Antibody Fv variants against a beta/gamma crystallin domain

The target is a beta/gamma crystallin "Greek key" domain-containing protein from Herbidospora, and the sequence used here may be one domain of it.

Target sequence: MRRLIRTTLASAMGAVVLGSAAGPARAEPIGIPYLVMFHDEFFRGQKIVVTEATSHLDGDSDEASSVVNNDGVAWVLYDDESYDDRRYCIRPGESVLDLGDARWKFNDKITSALPLKSANCGTFPPFHGNG

Its site spans strands and loops. Aromatic and aliphatic residues such as Phe38, Phe42, Phe43, Val68 and Leu97 share the surface with charged ones, including Glu41, Arg44, Asp98, Asp101 and Arg103. The binder is an antibody Fv.

Starting heavy and light chains: VH: EVQLLESGGGLVQPGGSLRLSCAASGISISDYYGMYWVRQAPGKGLEWIGSIYGGDKTRTYYADSAKGRFTISRDNSKNTLYLQMNSLRAEDTAVYYCARAIGPGYFSMALWGQGTLVTVSS VL: DIQMTQSPSSLSASVGDRVTITCQASESVEFNQLAWYQQKPGKAPKLLIYRASSLQSGVPSRFSGSGSGTDFTLTISSLQPEDFATYYCQQGAFYPSMILTFGGGTKVEIK

Predicted complex (target, then binder):
Amino acid sequence: MRRLIRTTLASAMGAVVLGSAAGPARAEPIGIPYLVMFHDEFFRGQKIVVTEATSHLDGDSDEASSVVNNDGVAWVLYDDESYDDRRYCIRPGESVLDLGDARWKFNDKITSALPLKSANCGTFPPFHGNG
Amino acid sequence: EVQLLESGGGLVQPGGSLRLSCAASGISISDYYGMYWVRQAPGKGLEWIGSIYGGDKTRTYYADSAKGRFTISRDNSKNTLYLQMNSLRAEDTAVYYCARAIGPGYFSMALWGQGTLVTVSS
Amino acid sequence: DIQMTQSPSSLSASVGDRVTITCQASESVEFNQLAWYQQKPGKAPKLLIYRASSLQSGVPSRFSGSGSGTDFTLTISSLQPEDFATYYCQQGAFYPSMILTFGGGTKVEIK
Repeated sequence: MRRLIRTTLASAMGAVVLGSAAGPARAEPIGIPYLVMFHDEFFRGQKIVVTEATSHLDGDSDEASSVVNNDGVAWVLYDDESYDDRRYCIRPGESVLDLGDARWKFNDKITSALPLKSANCGTFPPFHGNG
Repeated sequence: EVQLLESGGGLVQPGGSLRLSCAASGISISDYYGMYWVRQAPGKGLEWIGSIYGGDKTRTYYADSAKGRFTISRDNSKNTLYLQMNSLRAEDTAVYYCARAIGPGYFSMALWGQGTLVTVSS
Repeated sequence: DIQMTQSPSSLSASVGDRVTITCQASESVEFNQLAWYQQKPGKAPKLLIYRASSLQSGVPSRFSGSGSGTDFTLTISSLQPEDFATYYCQQGAFYPSMILTFGGGTKVEIK
């Protein structure tokens, strides 16, 4: 079961909590699968770590301006709580350096996040297109 | 065919200036993949010089060795990345490569040009 | 800036040998943003491994990458004649800075 972990921007590497009982079969000793968002573009500002389906980001809602998917599955990021309204999908290993780019205009919009069961976005619109 | 082609290298005196070009074909540099300049002095390793990212808002980043002297820019209408080098020094002698990220939001350089030689010598 | 210390700086090996090259970062490389490149004389570098362990398209399966945090390894399971080259690691720890750093290189020579 994944959970939301909040960390600060100024934090050295010790901020990421290995609180998940990340499966014992995982190959990497500190590689907890998670989605990371940042308050500012280009991975600056307060760091928001999301480890599980999150129907409302609470105090972090509408704050993200950049994102990295450090998970093995795709994540869908929604404009509204409970996985509603506009949405974009981010595949494993992908990053969006500026959510506010004219392609998406999604900075300060993300309120909920849902991991998929696959690395593929399926019918969800990927930030970086199908190519 | 997808490729990057550097040009503009040559012999220049210390204190001089040179502009390198990196022409892309088969891809569009406006697709917002990160692009990079990397150099290699004769017999030495690879050195990252700088990066350019972003879409309607661009950001550039430079190694300390390049800050204040080198400027990365691009011209989307010509599908070309540039490196403006000013105040050149002998230690800037190197082969200069341009490179493109494996994907948007990645920092691994999958596509490389052939390189262009810059020689800074009196 | 994250400094990358690559070991060894050179090695001699025979065709068929298992070769291991290590790269140590001065601080943790966030999100395993660590790449490995191969470079032959007079040629541009070629990407082998990205995100520490993902094999680039078209790269032979004898190449593998492993590691996380500060310690990373490139392994060539059975060295081939075309693998005599120089190998570089590269970190792209985009948090908190967008500075990229290459290791010093490992030259793999025929014994």

Numbering is sequential along each chain. Binder residues are marked heavy or light, and all others belong to the target. Each variant is compared with the parent sequence, the best design up to that point. All structures and outcomes are computed, and none is measured in the lab.

1. The heavy Asp56→Ala variant is predicted to lose a great deal of affinity. In the parent sequence, this CDR-H2 aspartate hydrogen-bonds to the backbone of Ala102 while sitting close to the like charges of Asp98 and Asp101. Alanine removes that repulsion but cannot make the side-chain bond. The variant has no reliable modelled placement, so the cause is uncertain, and the edit is dropped.

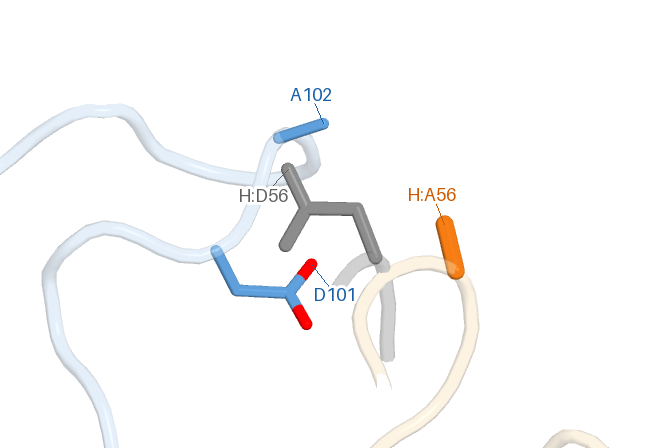
Heavy Asp56→Ala near Asp101 and Ala102, with the old side chain gray, the new one orange and target residues blue. Here and below, any dashes link polar atoms that lie close in one sampled model; the text goes by what most predictions agree on, which may be fewer bonds.

2. For heavy Ser108→Gly, the predicted effect on binding is favorable. Neither residue makes a lasting target contact from this CDR-H3 position. Elsewhere, heavy Asp56 settles against Ala102 and the backbone of light Phe94 hydrogen-bonds to Arg44, while heavy Tyr61 leaves Phe42 and light Phe31 leaves Tyr34. Glycine's flexibility may help indirectly by letting the loops adjust. The edit joins the parent sequence.

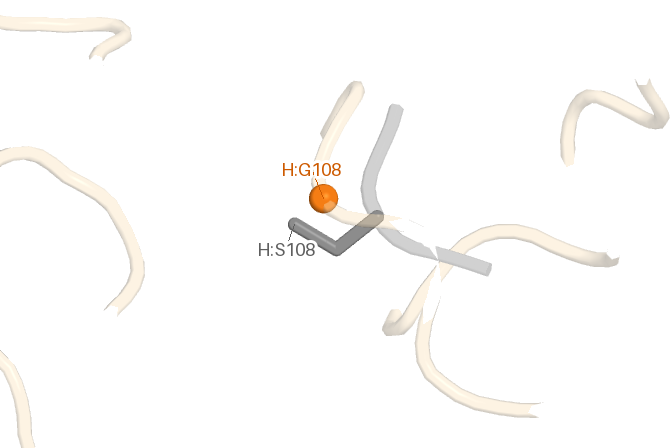
Heavy Ser108→Gly, with no target residue near enough to draw.

3. If light Ala93→Ser is introduced, binding is expected to stay about the same. Both small side chains only graze Phe43 from CDR-L3, and the added hydroxyl finds no partner on the target. Alanine stays.

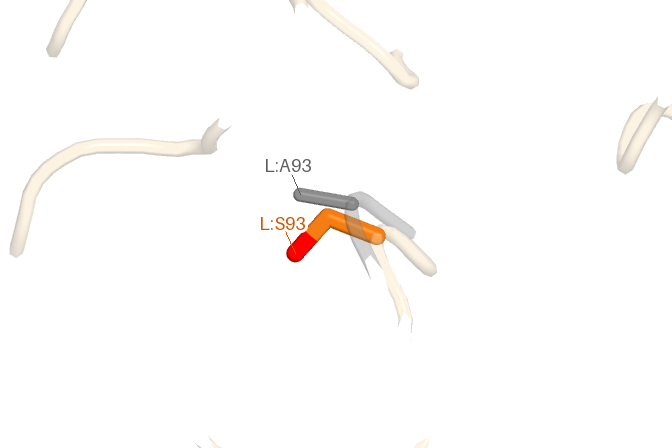
Light Ala93→Ser, with no target residue within drawing range.

4. With light Asn32→Gln, modelled binding is essentially unchanged from the parent sequence. The CDR-L1 asparagine just brushes Asn70, whereas the longer glutamine hydrogen-bonds to it. A new surface hydrogen bond can be worth little, perhaps because it replaces bonds to water. The edit is not kept.

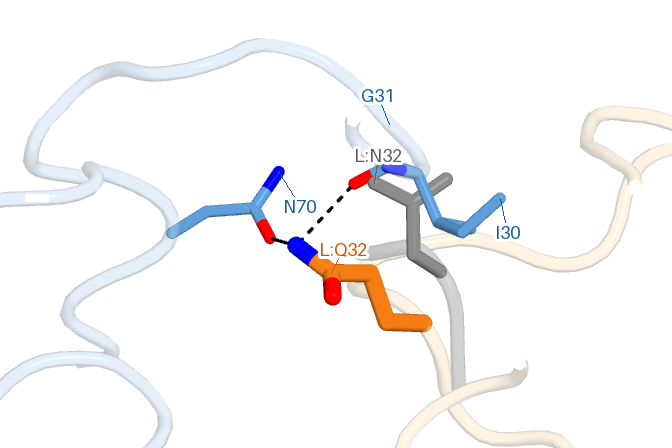
Light Asn32→Gln beside Ile30, Gly31 and Asn70.

5. Heavy Gly55→Phe + light Phe31→Tyr + light Arg51→Tyr amounts to a large predicted setback. In the parent sequence, heavy Gly55 skims Asp101, light Phe31 nestles among Val36, Phe38, Phe43 and Val68, and light Arg51 in CDR-L2 rests on Gly93. The variant cannot be placed with confidence. Crowding near Asp101 or a hydroxyl in the hydrophobic patch could be responsible, but the edits cannot be separated, and none is kept.

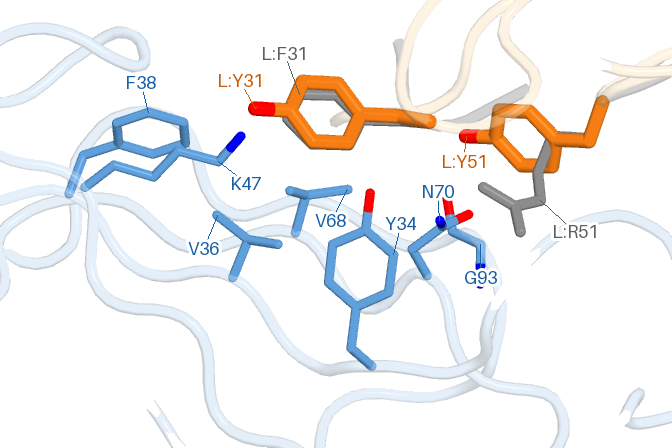
Light Phe31→Tyr and light Arg51→Tyr laid onto the earlier pose, near Val36, Phe38, Val68 and Gly93.

6. The light Phe31→Asn variant is predicted to keep roughly the affinity of the parent sequence. Asparagine gives up the ring's hydrophobic contacts and lies against Asn70, and the binder shifts. Light Phe94 reaches Val68 but loses its bond to Arg44, which heavy Arg59 now touches despite their like charges. Heavy Tyr53 leaves Phe42 and heavy Asp56 eases away from Ala102. The rearrangement may offset the missing ring, but it brings no gain, so phenylalanine stays.

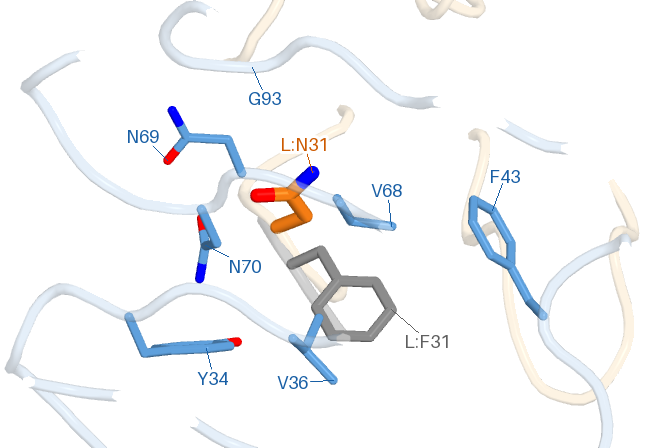
Light Phe31→Asn among Tyr34, Val36, Phe43, Val68 and Asn70.

7. For heavy Gly105→Pro, the computed effect on binding is unfavorable. The CDR-H3 glycine lightly touches Ser95, while proline leans on Leu97 in a shifted pose. Heavy Tyr32 gains Leu97 and Trp104, and the contact with Glu94 passes from heavy Tyr106 to heavy Pro104. These additions do not rescue the variant, possibly because a residue larger than glycine disturbs how the loop meets the target strand. Glycine stays.

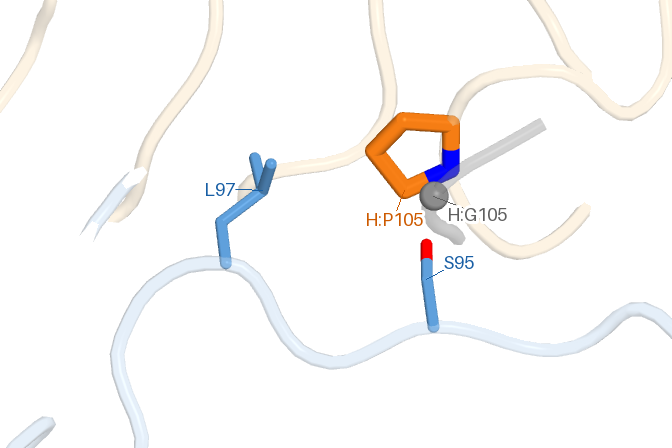
Heavy Gly105→Pro next to Ser95 and Leu97.

8. If heavy Gly105→Lys + light Arg51→Ile + light Pro96→Ser is introduced, binding is predicted to weaken. The pose shifts, and the lysine occupies Gly93 and Glu94, which heavy Tyr106 loses. Light position 51 moves from Gly93 to Ile30, and light position 96 loses its backbone hydrogen bond to Arg44. Light Phe31 also exchanges Phe38 for Tyr34. The result fits a preference for glycine at heavy 105, though any of the edits could contribute. All are discarded.

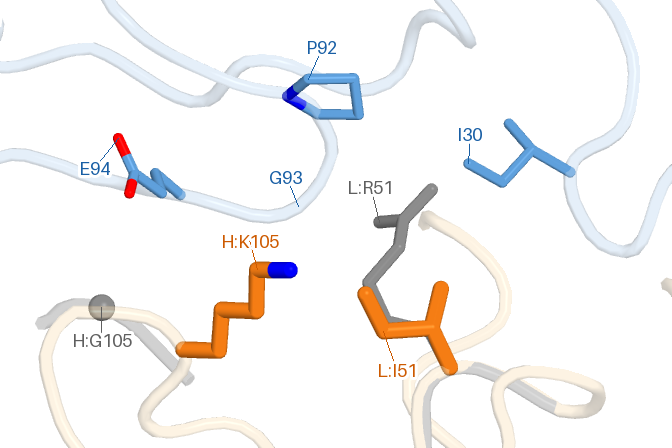
Heavy Gly105→Lys and light Arg51→Ile near Ile30, Pro92, Gly93 and Glu94, with the old binder laid onto the new pose.

9. With heavy Pro104→Ile, predicted binding is about level with the parent sequence. Both nonpolar side chains lie against His128, so this CDR-H3 contact does not seem to need proline's ring. The backbone bond from light Pro96 to Arg44 disappears without evident cost. Proline is retained.

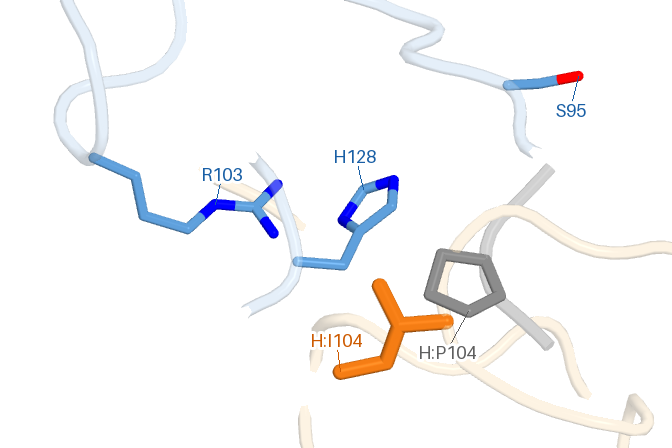
Heavy Pro104→Ile with Ser95, Arg103 and His128.

10. Light Ser97→Lys comes out as a predicted setback. The CDR-L3 serine sits at the fringe of Arg44, and lysine makes no stable target contact. Light Phe94 loses its backbone bond to Arg44, although light Phe31 regains Tyr34. A positive charge placed near the arginine plausibly unsettles this part of the interface. Serine stays.

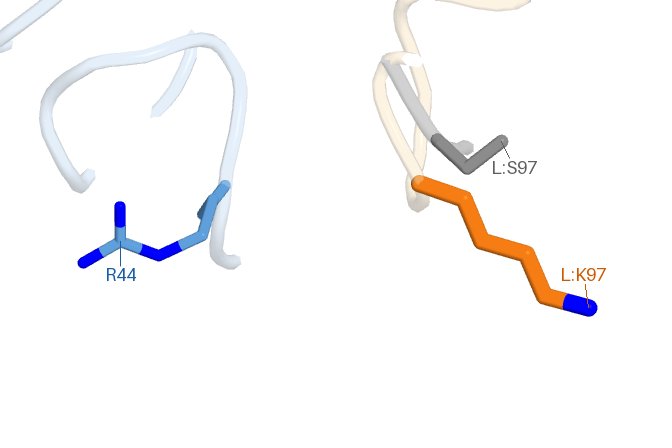
Light Ser97→Lys near Arg44.

11. The heavy Tyr32→Trp + heavy Gly105→Leu + light Asn32→Tyr variant is expected to lose much of its affinity. In the parent sequence, heavy Tyr32 in CDR-H1 lies against Asp101 and Arg103 and hydrogen-bonds to the latter. Heavy Gly105 and light Asn32 only brush Ser95 and Asn70. Every edit adds bulk, and no dependable pose emerges. Crowding is a reasonable guess, but it cannot be pinned on one position, and the set is dropped.

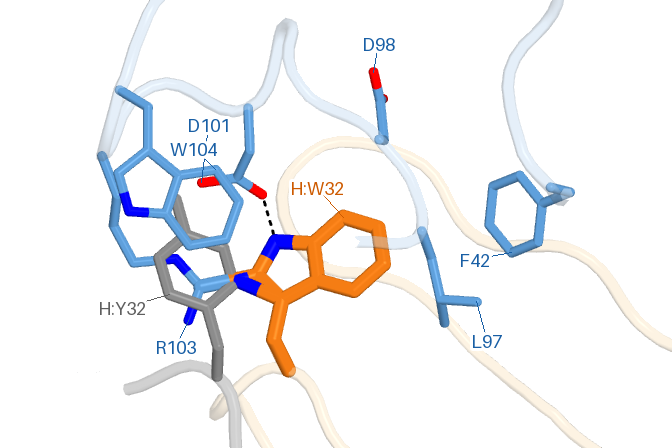
Heavy Tyr32→Trp among Leu97, Asp98, Asp101, Arg103 and Trp104.

12. For heavy Arg59→Val, the predicted effect on binding is negligible. This CDR-H2 arginine forms a salt bridge with Glu41 and rests against Phe42, and valine keeps only the Phe42 contact. The bridge appears dispensable, perhaps because heavy Lys57 can also pair with Glu41. Arginine remains in the parent sequence.

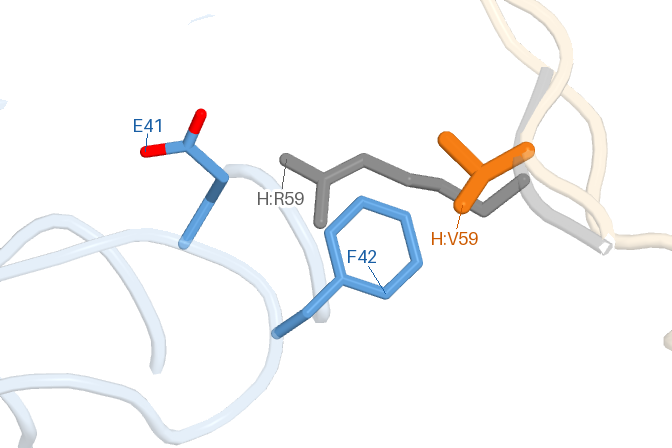
Heavy Arg59→Val beside Glu41 and Phe42.

13. If heavy Thr58→Ile + light Glu30→Gln + light Phe94→Ile is introduced, binding is predicted to improve. Heavy position 58 makes no consistent target contact either way. Light position 30 loses its charge and grazes Glu28 instead of Lys47. Light Ile94 fits against Phe43 and Val68, where the phenylalanine offered a backbone bond to Arg44, and light Met98 also reaches Phe43. Light Pro96 loses its own bond to Arg44, heavy Tyr53 leaves Phe42, and heavy Asp56 sits less snugly on Ala102. Better hydrophobic packing may explain the gain, although no edit is tested alone. All three enter the parent sequence.

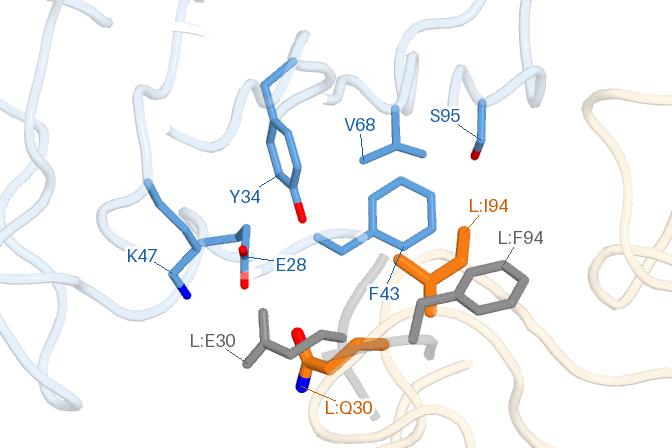
Light Phe94→Ile and light Glu30→Gln with Glu28, Phe43, Lys47 and Val68.

14. With heavy Asp56→Ser, modelled binding is much weaker than in the parent sequence. Serine preserves the contact and backbone hydrogen bond with Asp101, keeps the bond to the Ala102 backbone, and removes the like-charge pairing. Farther away, light Ile94 loses Val68 and light Met98 loses Phe43, while heavy Tyr53 and heavy Tyr61 return to Phe42. The local contacts do not explain so large a drop. As with alanine, removing the charge does not help, and aspartate stays.

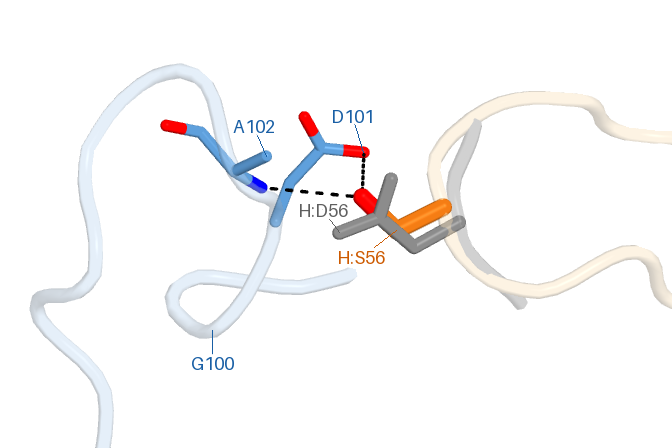
Heavy Asp56→Ser beside Gly100, Asp101 and Ala102.

15. Heavy Gly55→Trp registers as a major predicted setback. Tryptophan presses against Asp101, which glycine only skims, but neighboring heavy Asp56 loses its backbone bond to that residue. Light Ile94 also leaves Val68. Heavy Tyr53 regains Phe42 and heavy Gly105 bonds to Ser95 through its backbone, to no avail. Together with variant 5, this suggests that the CDR-H2 turn accommodates a large ring poorly. The edit is dropped.

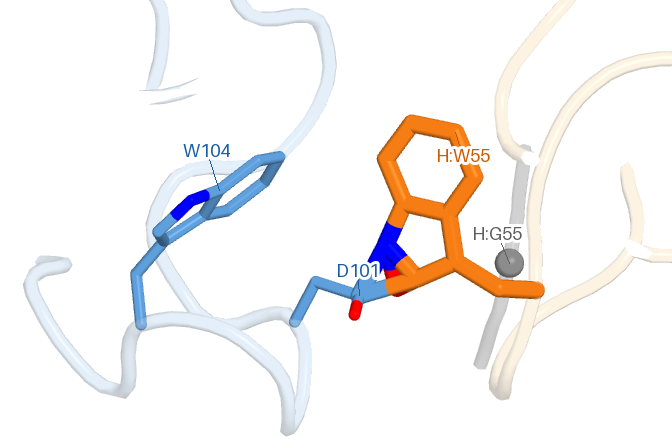
Heavy Gly55→Trp near Asp101 and Trp104.

16. The heavy Tyr53→Phe + heavy Gly54→Arg + light Tyr95→Ile variant is predicted to lose affinity. Heavy Phe53 keeps the tyrosine's contact with Leu97. Heavy position 54 goes from brushing Phe42 and Leu97 to brushing Arg103, another positive side chain. Light Ile95 retains Phe38 but trades Lys47 for Phe43, and heavy Gly105 gains a backbone bond to Ser95. Charge repulsion or the loss of the light-chain ring could account for the result, but neither is isolated. The parent sequence stands.

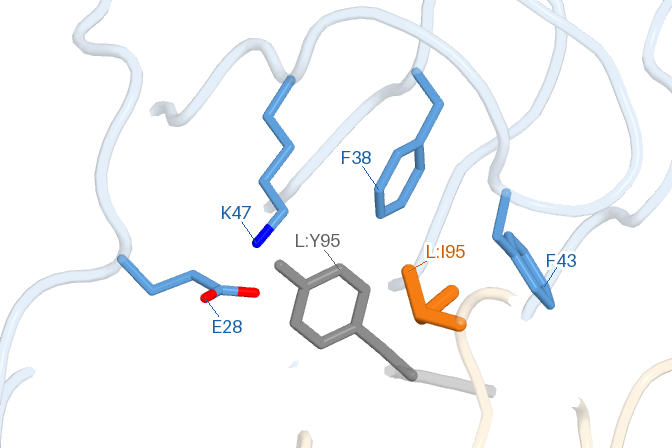
Light Tyr95→Ile among Glu28, Phe38, Phe43 and Lys47.

The best design overall is variant 13, carrying heavy Thr58→Ile + heavy Ser108→Gly + light Glu30→Gln + light Phe94→Ile. It is predicted to bind far better than the starting design, with moderate confidence in the modelled interface.

Final heavy and light chains: VH: EVQLLESGGGLVQPGGSLRLSCAASGISISDYYGMYWVRQAPGKGLEWIGSIYGGDKIRTYYADSAKGRFTISRDNSKNTLYLQMNSLRAEDTAVYYCARAIGPGYFGMALWGQGTLVTVSS VL: DIQMTQSPSSLSASVGDRVTITCQASESVQFNQLAWYQQKPGKAPKLLIYRASSLQSGVPSRFSGSGSGTDFTLTISSLQPEDFATYYCQQGAIYPSMILTFGGGTKVEIK

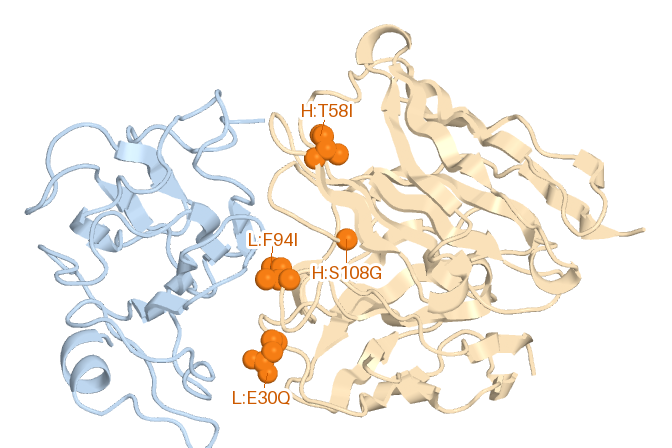
The whole final complex, with the target pale blue, the binder pale orange and side chains that differ from the start as orange spheres.

The predictions favor nonpolar cover for the target's hydrophobic surface. Light Ile94 and light Met98 meet Phe43, with the isoleucine also reaching Val68. Light Tyr95 covers Phe38 and Lys47, heavy Phe107 lies across Phe43, Ser95 and Leu97, and heavy Tyr53 adds to the Leu97 contact. These roles come from the modelled complex, and none is confirmed by a single edit.

The clearest predicted preferences are in the heavy-chain loops. Aspartate is favored at heavy 56, bonded to the Asp101–Ala102 loop despite the nearby negative charge, with glycine beside it at heavy 55. Glycine is also favored at heavy 108 and at heavy 105, whose backbone pairs with Ser95 while heavy Tyr106 lies along Pro92 to Glu94.

There is more latitude at heavy 59 and 104 and at light 31, 32 and 93, where individual substitutions leave predicted binding about the same. The predictions argue against replacing heavy Asp56 with a small neutral residue, adding bulk at heavy 55 or 105, and placing lysine at light 97 near Arg44.